The target was ribonuclease VapC from Candidatus Gottesmanbacteria.

Target sequence: MFVDTNIFVDFLRGRDDAVSFFESHQTAVKTSVIVELELIDGLKSKRDIAVLQKHLFGLFDITIIQINDEISAKAESIFKDYRHSHGISINDSLIAATAISIGEPLITHNKKHFSFIRGFQSVNPY

Starting binder sequence: MTPKEIKKLLLRHGYKKNPYADEDPYPVLLLAAAAFDRIEELEKAGAKLTEEEMEAISDEEIAKADAARQ

Predicted complex (target, then binder):
Amino acid sequence: MFVDTNIFVDFLRGRDDAVSFFESHQTAVKTSVIVELELIDGLKSKRDIAVLQKHLFGLFDITIIQINDEISAKAESIFKDYRHSHGISINDSLIAATAISIGEPLITHNKKHFSFIRGFQSVNPY
Amino acid sequence: MTPKEIKKLLLRHGYKKNPYADEDPYPVLLLAAAAFDRIEELEKAGAKLTEEEMEAISDEEIAKADAARQ
Repeated sequence: MFVDTNIFVDFLRGRDDAVSFFESHQTAVKTSVIVELELIDGLKSKRDIAVLQKHLFGLFDITIIQINDEISAKAESIFKDYRHSHGISINDSLIAATAISIGEPLITHNKKHFSFIRGFQSVNPY
Repeated sequence: MTPKEIKKLLLRHGYKKNPYADEDPYPVLLLAAAAFDRIEELEKAGAKLTEEEMEAISDEEIAKADAARQ
């Protein structure tokens, strides 16, 4: 599963919907380094980064996909195509580019943020 | 229980105890992490904990955080 920030936030809250979704899907979870940075951006101190790394990424064996030349070029193209017509953000362009590069749909609550992108699929899990 | 199962238990329990979790999720995570670390220490020392005992440890961490608030 390739998972967006808002799904991780709900899981970290312990919401029944999100915990049940992860319980019913036993496959390894993948995400973007951009998602990791967005989660870190929500923390109040540097000390809490280690907590996030140990208790989410390390404990659940989450694969963090880095940005490479291919992803960067795809994100540039997506942003140029959709920024002024649909208001896509830089971060969402990079997340979508990663999903396309690895050939996986993005699991997200915010299908509207991504549905206009050609060659890309997003799934609302609950 | 596996470490993943314990973590899921603590997150669910913390969410039920925090009426503001939808607005700020990080207290739920941080309290669940503190409780998990305490449970891990006790199990390493030989304890066998029930789910109720794990939830009680979570309640202790919540109470400590409430007492420390300004």

None of these binders was made or assayed, so every structure and every effect on binding is a computed prediction.

## Variant 1: A33M

A33M ranked worse than the starting design. It replaced a small alanine in the binder's second helix with a long, flexible hydrophobic side chain. Neither sequence could be placed on the target with confidence, so there were no reliable contacts to explain the drop.

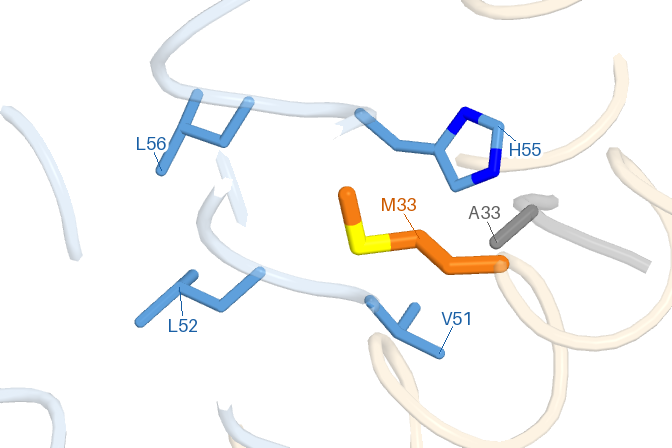
A33M beside target Val51, Leu52, His55 and Leu56, with the old side chain gray, the new one orange and the target's residues blue. The close-ups each come from a single predicted structure, whose polar contacts are dashed; the text follows the consensus of the predictions, so the two can differ.

## Variant 2: D37V

With D37V, the binder was expected to be weaker than the start. The second helix lost a negative charge and gained a branched hydrophobic residue that is less suited to helices. The binding mode remained uncertain, and so did the cause.

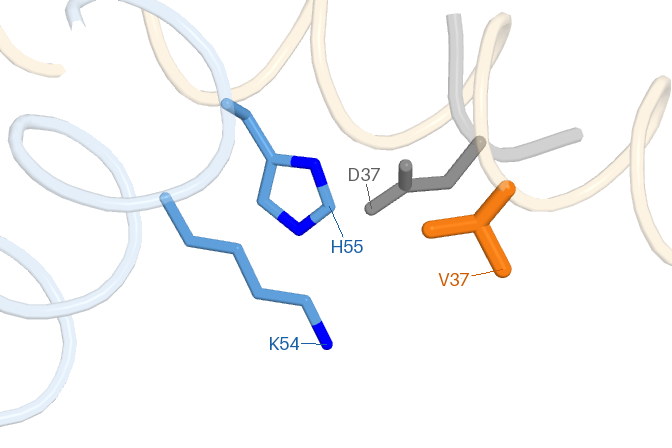
D37V with target Lys54 and His55.

## Variant 3: L29P

L29P ranked below the starting design. Proline lacks the backbone NH that normally hydrogen-bonds within a helix, so it may have disturbed the binder's second helix. There was no dependable model of the complex to check this against.

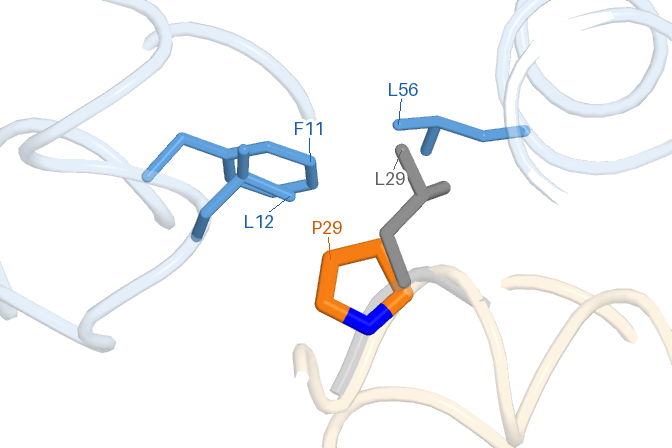
L29P near target Phe11, Leu12 and Leu56, with the old binder laid onto the new pose.

## Variant 4: Y15N

Y15N gave a weaker predicted binder than the start. A large aromatic ring in the first helix became a short polar amide, leaving less surface to bury. No particular lost contact could be identified, because the binder's placement was unresolved with either residue.

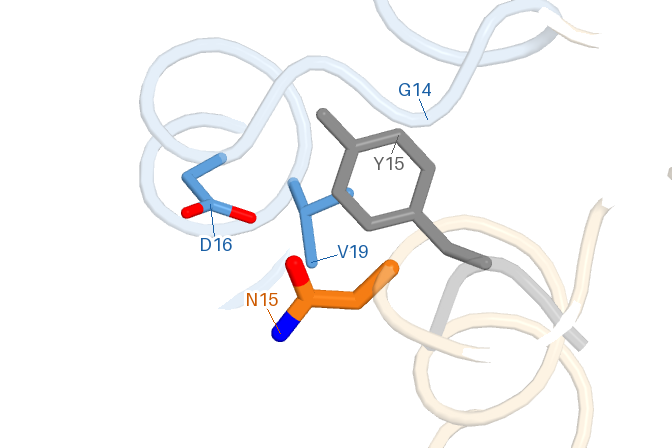
Y15N near target Gly14, Asp16 and Val19, with the old binder superimposed on the new pose.

## Variant 5: L29I+L30F+D37Y

The combination L29I+L30F+D37Y ranked worse than the start. It put a branched side chain and two aromatic rings into the second helix and removed a charge. The added hydrophobic surface did not settle the binder on the target, and the substitutions' separate effects were unknown.

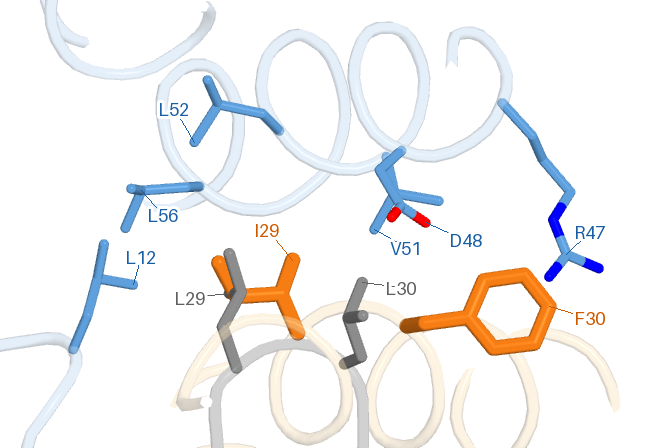
L29I and L30F with target Leu12, Arg47, Asp48, Val51, Leu52 and Leu56.

## Variant 6: K4L

K4L ranked about level with the starting design. Whereas Lys4 had no reliable placement, Leu4 in the binder's first helix lay against target Glu23, Leu59 and Phe60. Leucine is a natural partner for the latter two hydrophobic residues, but these contacts brought no clear gain, and the start remained the running best.

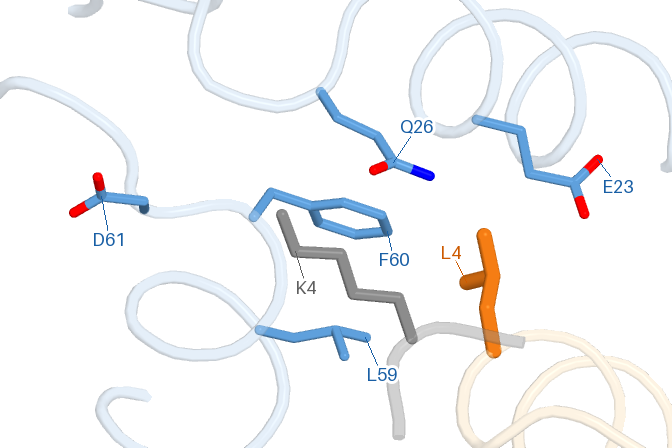
K4L with target Glu23, Gln26, Leu59, Phe60 and Asp61.

## Variant 7: L11A

L11A was expected to bind more weakly than the start. Trimming this first-helix leucine to a methyl group removed hydrophobic bulk that could have served either the binder's fold or an interface. The models were too uncertain to distinguish these possibilities.

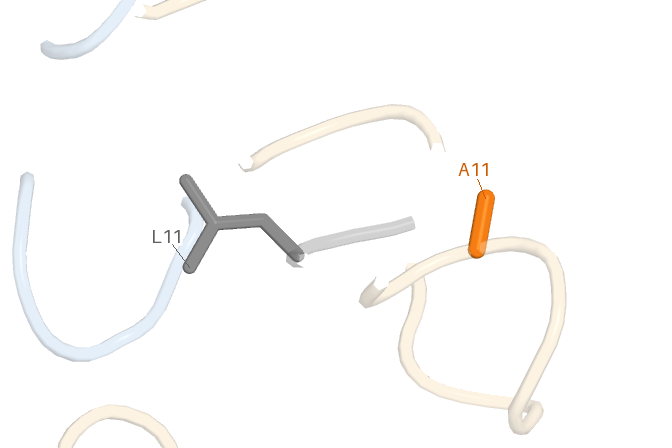
L11A, with the old binder laid onto the new pose and no target residue close enough to be drawn.

## Variant 8: K7Q+R12S+L29I

Together, K7Q+R12S+L29I ranked worse than the starting design. The first helix lost two positive charges, while a leucine in the second became its isomer, which branches closer to the backbone. With no trustworthy contacts, the decline could not be traced to any one substitution.

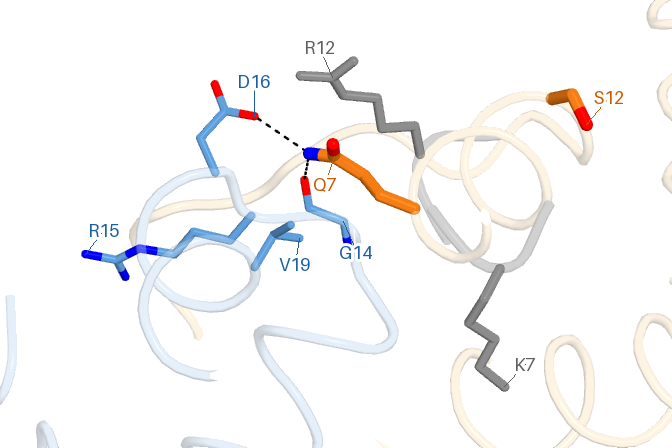
K7Q and R12S near target Gly14, Arg15, Asp16 and Val19, with the old binder overlaid on the new pose.

## Variant 9: Y15Q+A21T+L29M

Y15Q+A21T+L29M was predicted to be a weaker binder than the start. It exchanged the first-helix tyrosine for an amide, placed threonine in the following loop and put a flexible methionine in the second helix. How the binder sat on the target stayed unclear, leaving the result unexplained.

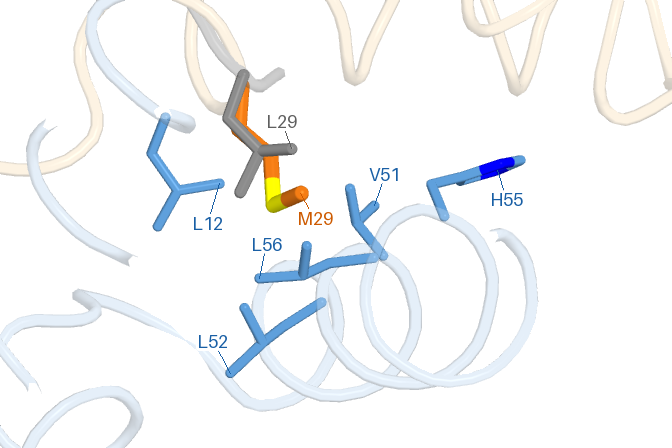
L29M with target Leu12, Val51, Leu52, His55 and Leu56.

## Variant 10: L29F

L29F ranked far better than the start and became the running best. With leucine at this second-helix position, the binder had no well-defined place on the target. With phenylalanine it did, and the ring nestled among target Phe11, Leu12, Val51, Leu52, His55 and Leu56.

These helical residues formed a largely hydrophobic pocket. A broad, rigid ring probably filled it well enough to anchor the whole binder. Proline had not achieved this, nor had isoleucine or methionine, although those two appeared only alongside other substitutions.

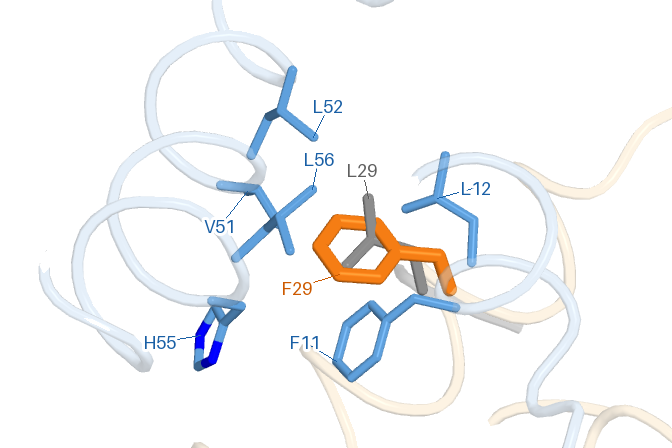
L29F among target Phe11, Leu12, Val51, Leu52, His55 and Leu56.

## Variant 11: A33F

Added to the L29F design, A33F ranked far worse. Binder Ala33, one helical turn from Phe29, had rested against target His55. With phenylalanine there, the complex could no longer be modelled confidently. The helices probably approached too closely to admit a ring, a reading consistent with the earlier decline with methionine.

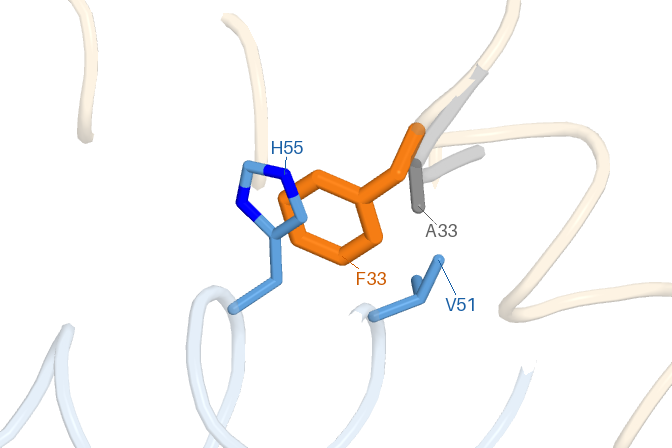
A33F with target Val51 and His55.

## Variant 12: Y15N

Y15N, this time on the L29F background, was expected to be a much weaker binder than the running best. Binder Tyr15 had leaned on Arg13 in a target helix, and the asparagine variant had no dependable binding mode. An aromatic face can cover much of an arginine side chain, which a short amide cannot. Losing that cover, or the ring's support for the binder's own fold, may explain the fall.

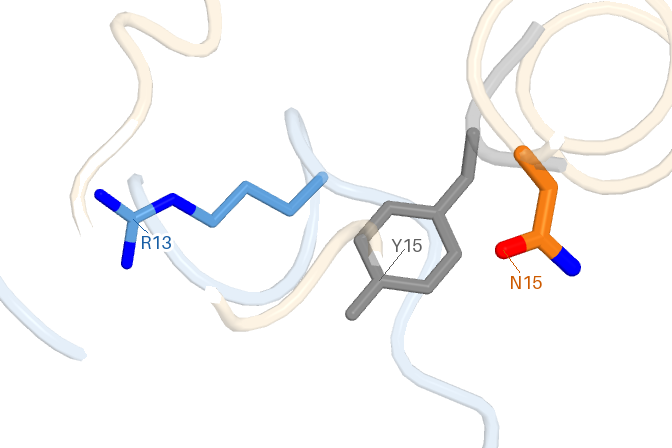
Y15N with target Arg13.

## Variant 13: L11W

L11W ranked worse than the running best. In the binder's first helix, tryptophan touched target Phe11 just as leucine had, gaining no new partner. Meanwhile, binder Lys8 lost contact with target Val19, and binder Asp22 lost its salt bridge to target Arg13. The bulky indole probably nudged the binder away from these neighbors. Since alanine had also ranked worse, on the starting background, a medium-sized side chain seemed to fit best.

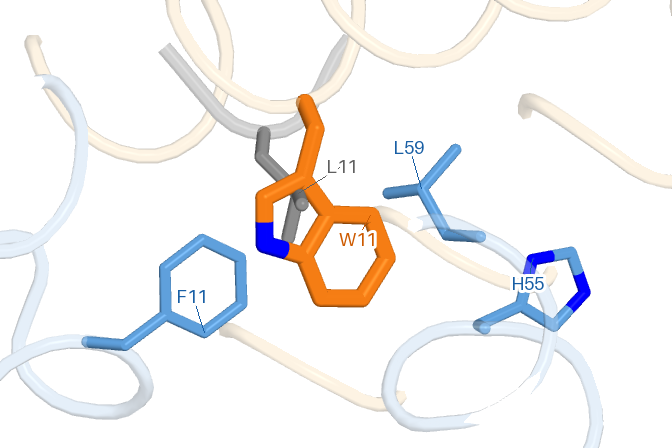
L11W with target Phe11, His55 and Leu59, with the old binder laid onto the new pose.

## Variant 14: I6V+K8R+P27D

I6V+K8R+P27D was expected to be a stronger binder than the L29F design and replaced it as the running best. Binder position 6, in the first helix, and position 27, in the second, had no consistent target contact before or after. Lys8 had touched target Val19 and formed a salt bridge with Glu23. Arg8 kept both interactions and also lay against the Glu23 side chain.

One turn along, binder Arg12 gained contact with target Val19, a hydrogen bond to Ser20 and a salt bridge to Glu23, although binder Asp22 gave up its salt bridge to target Arg13. Arginine suits such a patch because its stalk can cover valine while its charged tip reaches a carboxylate. Still, no variant isolated K8R, and the other substitutions could have acted through the binder's fold. All three were carried forward.

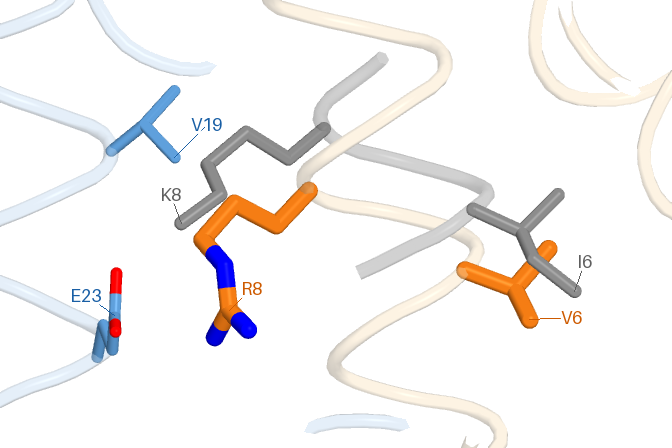
K8R and I6V with target Val19 and Glu23.

## Variant 15: R8H

Against the new running best, R8H ranked far worse. Binder Arg8 had touched target Val19 and paired with Glu23, whereas histidine held no lasting contact. The binder also shifted: its Lys4 left target Leu59 and Phe60, and its Lys7 lost a hydrogen bond to His55. New contacts from binder Pro3 to target Gln26 and Phe60, and from binder Val6 to target Leu59, did not compensate. Shorter and mostly uncharged, histidine probably could not tether the first helix as lysine and arginine had.

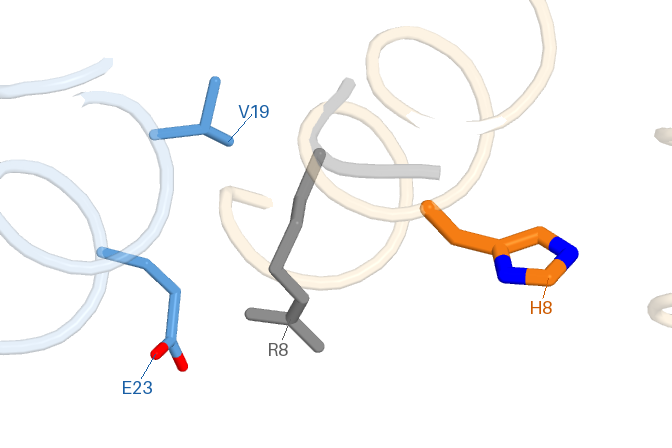
R8H with target Val19 and Glu23.

## Variant 16: E40D

The substitution E40D gave a far weaker predicted binder than the running best. Both acids at this second-helix position formed a salt bridge with target Lys54. The differences lay elsewhere: binder Arg12 lost target Val19 and its salt bridge to Glu23, and binder Tyr15 lost target Arg15, while binder Leu11 picked up target Val19. Aspartate is one methylene shorter, so keeping the bridge may have pulled the binder out of position. The local contacts alone did not explain so large a drop.

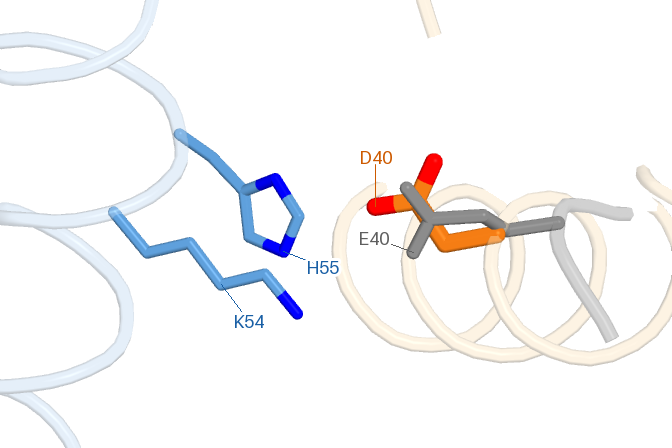
E40D with target Lys54 and His55.

## Variant 17: F29Y

F29Y ranked much worse than the running best. Like Phe29, binder Tyr29 made a backbone-to-backbone hydrogen bond with target Leu12 and touched Leu12, Val51, Leu52 and His55. It gained a hydrogen bond to the backbone of Val51 but lost contact with Leu56. In the binder's loop, Asp22 also lost a backbone hydrogen bond with target Arg13. The hydroxyl probably kept the ring from seating fully, and its new bond may not have repaid the cost of burying a polar group.

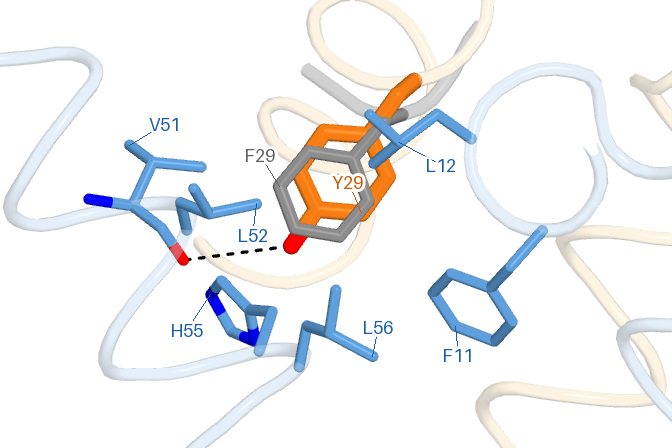
F29Y among target Phe11, Leu12, Val51, Leu52, His55 and Leu56.

## Variant 18: R12H+Y26M+L30S

With R12H+Y26M+L30S, the binder was expected to be far weaker than the running best. Binder Arg12 had formed salt bridges with target Asp16 and Glu23, touched Val19 and hydrogen-bonded to Ser20. In the binder's second helix, Tyr26 had lain against target Leu12, Leu39, Gly42 and Leu43 and hydrogen-bonded to the Leu39 backbone, while Leu30 had met target Asp48 and Val51.

The variant could not be positioned reliably at all. It gave up a charge, an aromatic ring with its hydroxyl, and a hydrophobic side chain at once, so any of these losses could have contributed.

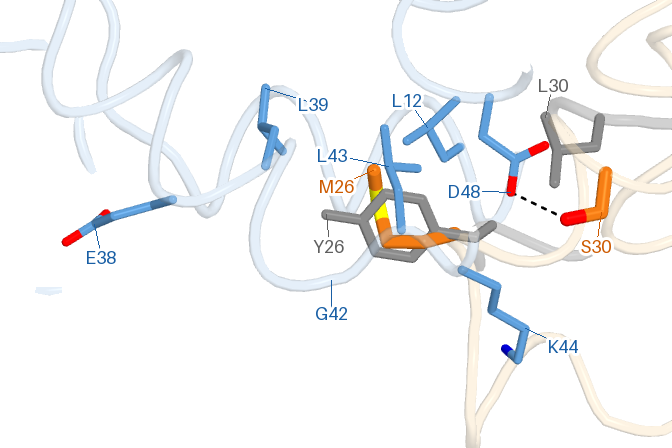
Y26M and L30S with target Leu12, Glu38, Leu39, Gly42, Leu43, Lys44 and Asp48.

## Variant 19: K7M

K7M ranked far better and became the running best. In the binder's first helix, Lys7 had hydrogen-bonded to target His55 and touched His55, Leu59 and Phe60. Met7 kept only Leu59 and Phe60, and neighboring binder Arg8 now reached Phe60 as well. Methionine offers similar reach without a charge, so it probably sat more comfortably on this hydrophobic patch. Relief from partly burying a lysine may have outweighed the lost hydrogen bond.

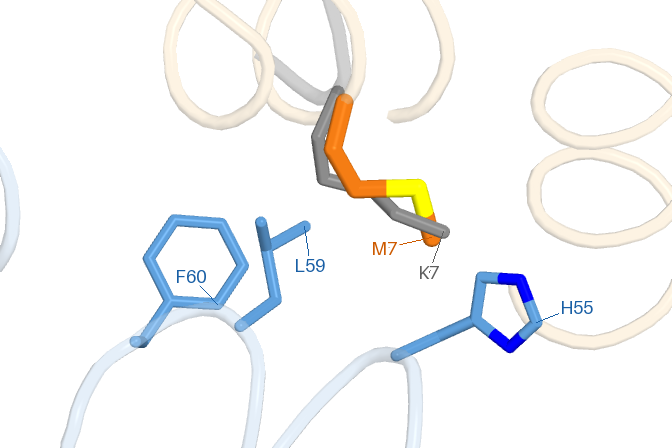
K7M with target His55, Leu59 and Phe60.

## What the target wants from a binder

The best design overall carried I6V+K7M+K8R+P27D+L29F. It ranked far better than the start and had a confidently predicted interface.

Final binder sequence: MTPKEVMRLLLRHGYKKNPYADEDPYDVFLLAAAAFDRIEELEKAGAKLTEEEMEAISDEEIAKADAARQ

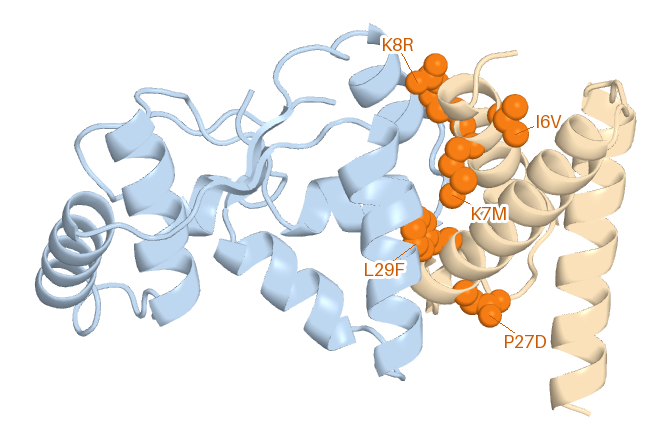
The whole final complex, with the target pale blue, the binder pale orange and the side chains that differ from the start as orange spheres.

The predictions favored two hydrophobic features above all: binder Phe29 in the pocket lined by target Leu12, Val51, Leu52, His55 and Leu56, and binder Met7 against target Leu59 and Phe60. Around these, they preferred a medium-sized Leu11 against target Phe11 and Leu12, a small Ala33 facing target His55, and an aromatic Tyr15 over target Arg13, Gly14 and Arg15. Binder Tyr26 and Leu30 extended the contact surface, though neither was changed on its own.

At the edges, the predictions favored long, charged side chains. Binder Arg8 and Arg12 faced the target patch around Val19 and Glu23, with Arg12 forming salt bridges to Asp16 and Glu23 in the final model. Binder Asp37 and Glu40 paired with target Lys54.

The changes to avoid, on this computed evidence, were a hydroxyl on the ring at binder position 29, extra bulk at 11 or 33, and shorter side chains at 8, 11, 15 or 40. Even a retained salt bridge or an added hydrogen bond could accompany a much weaker predicted binder when contacts elsewhere slipped.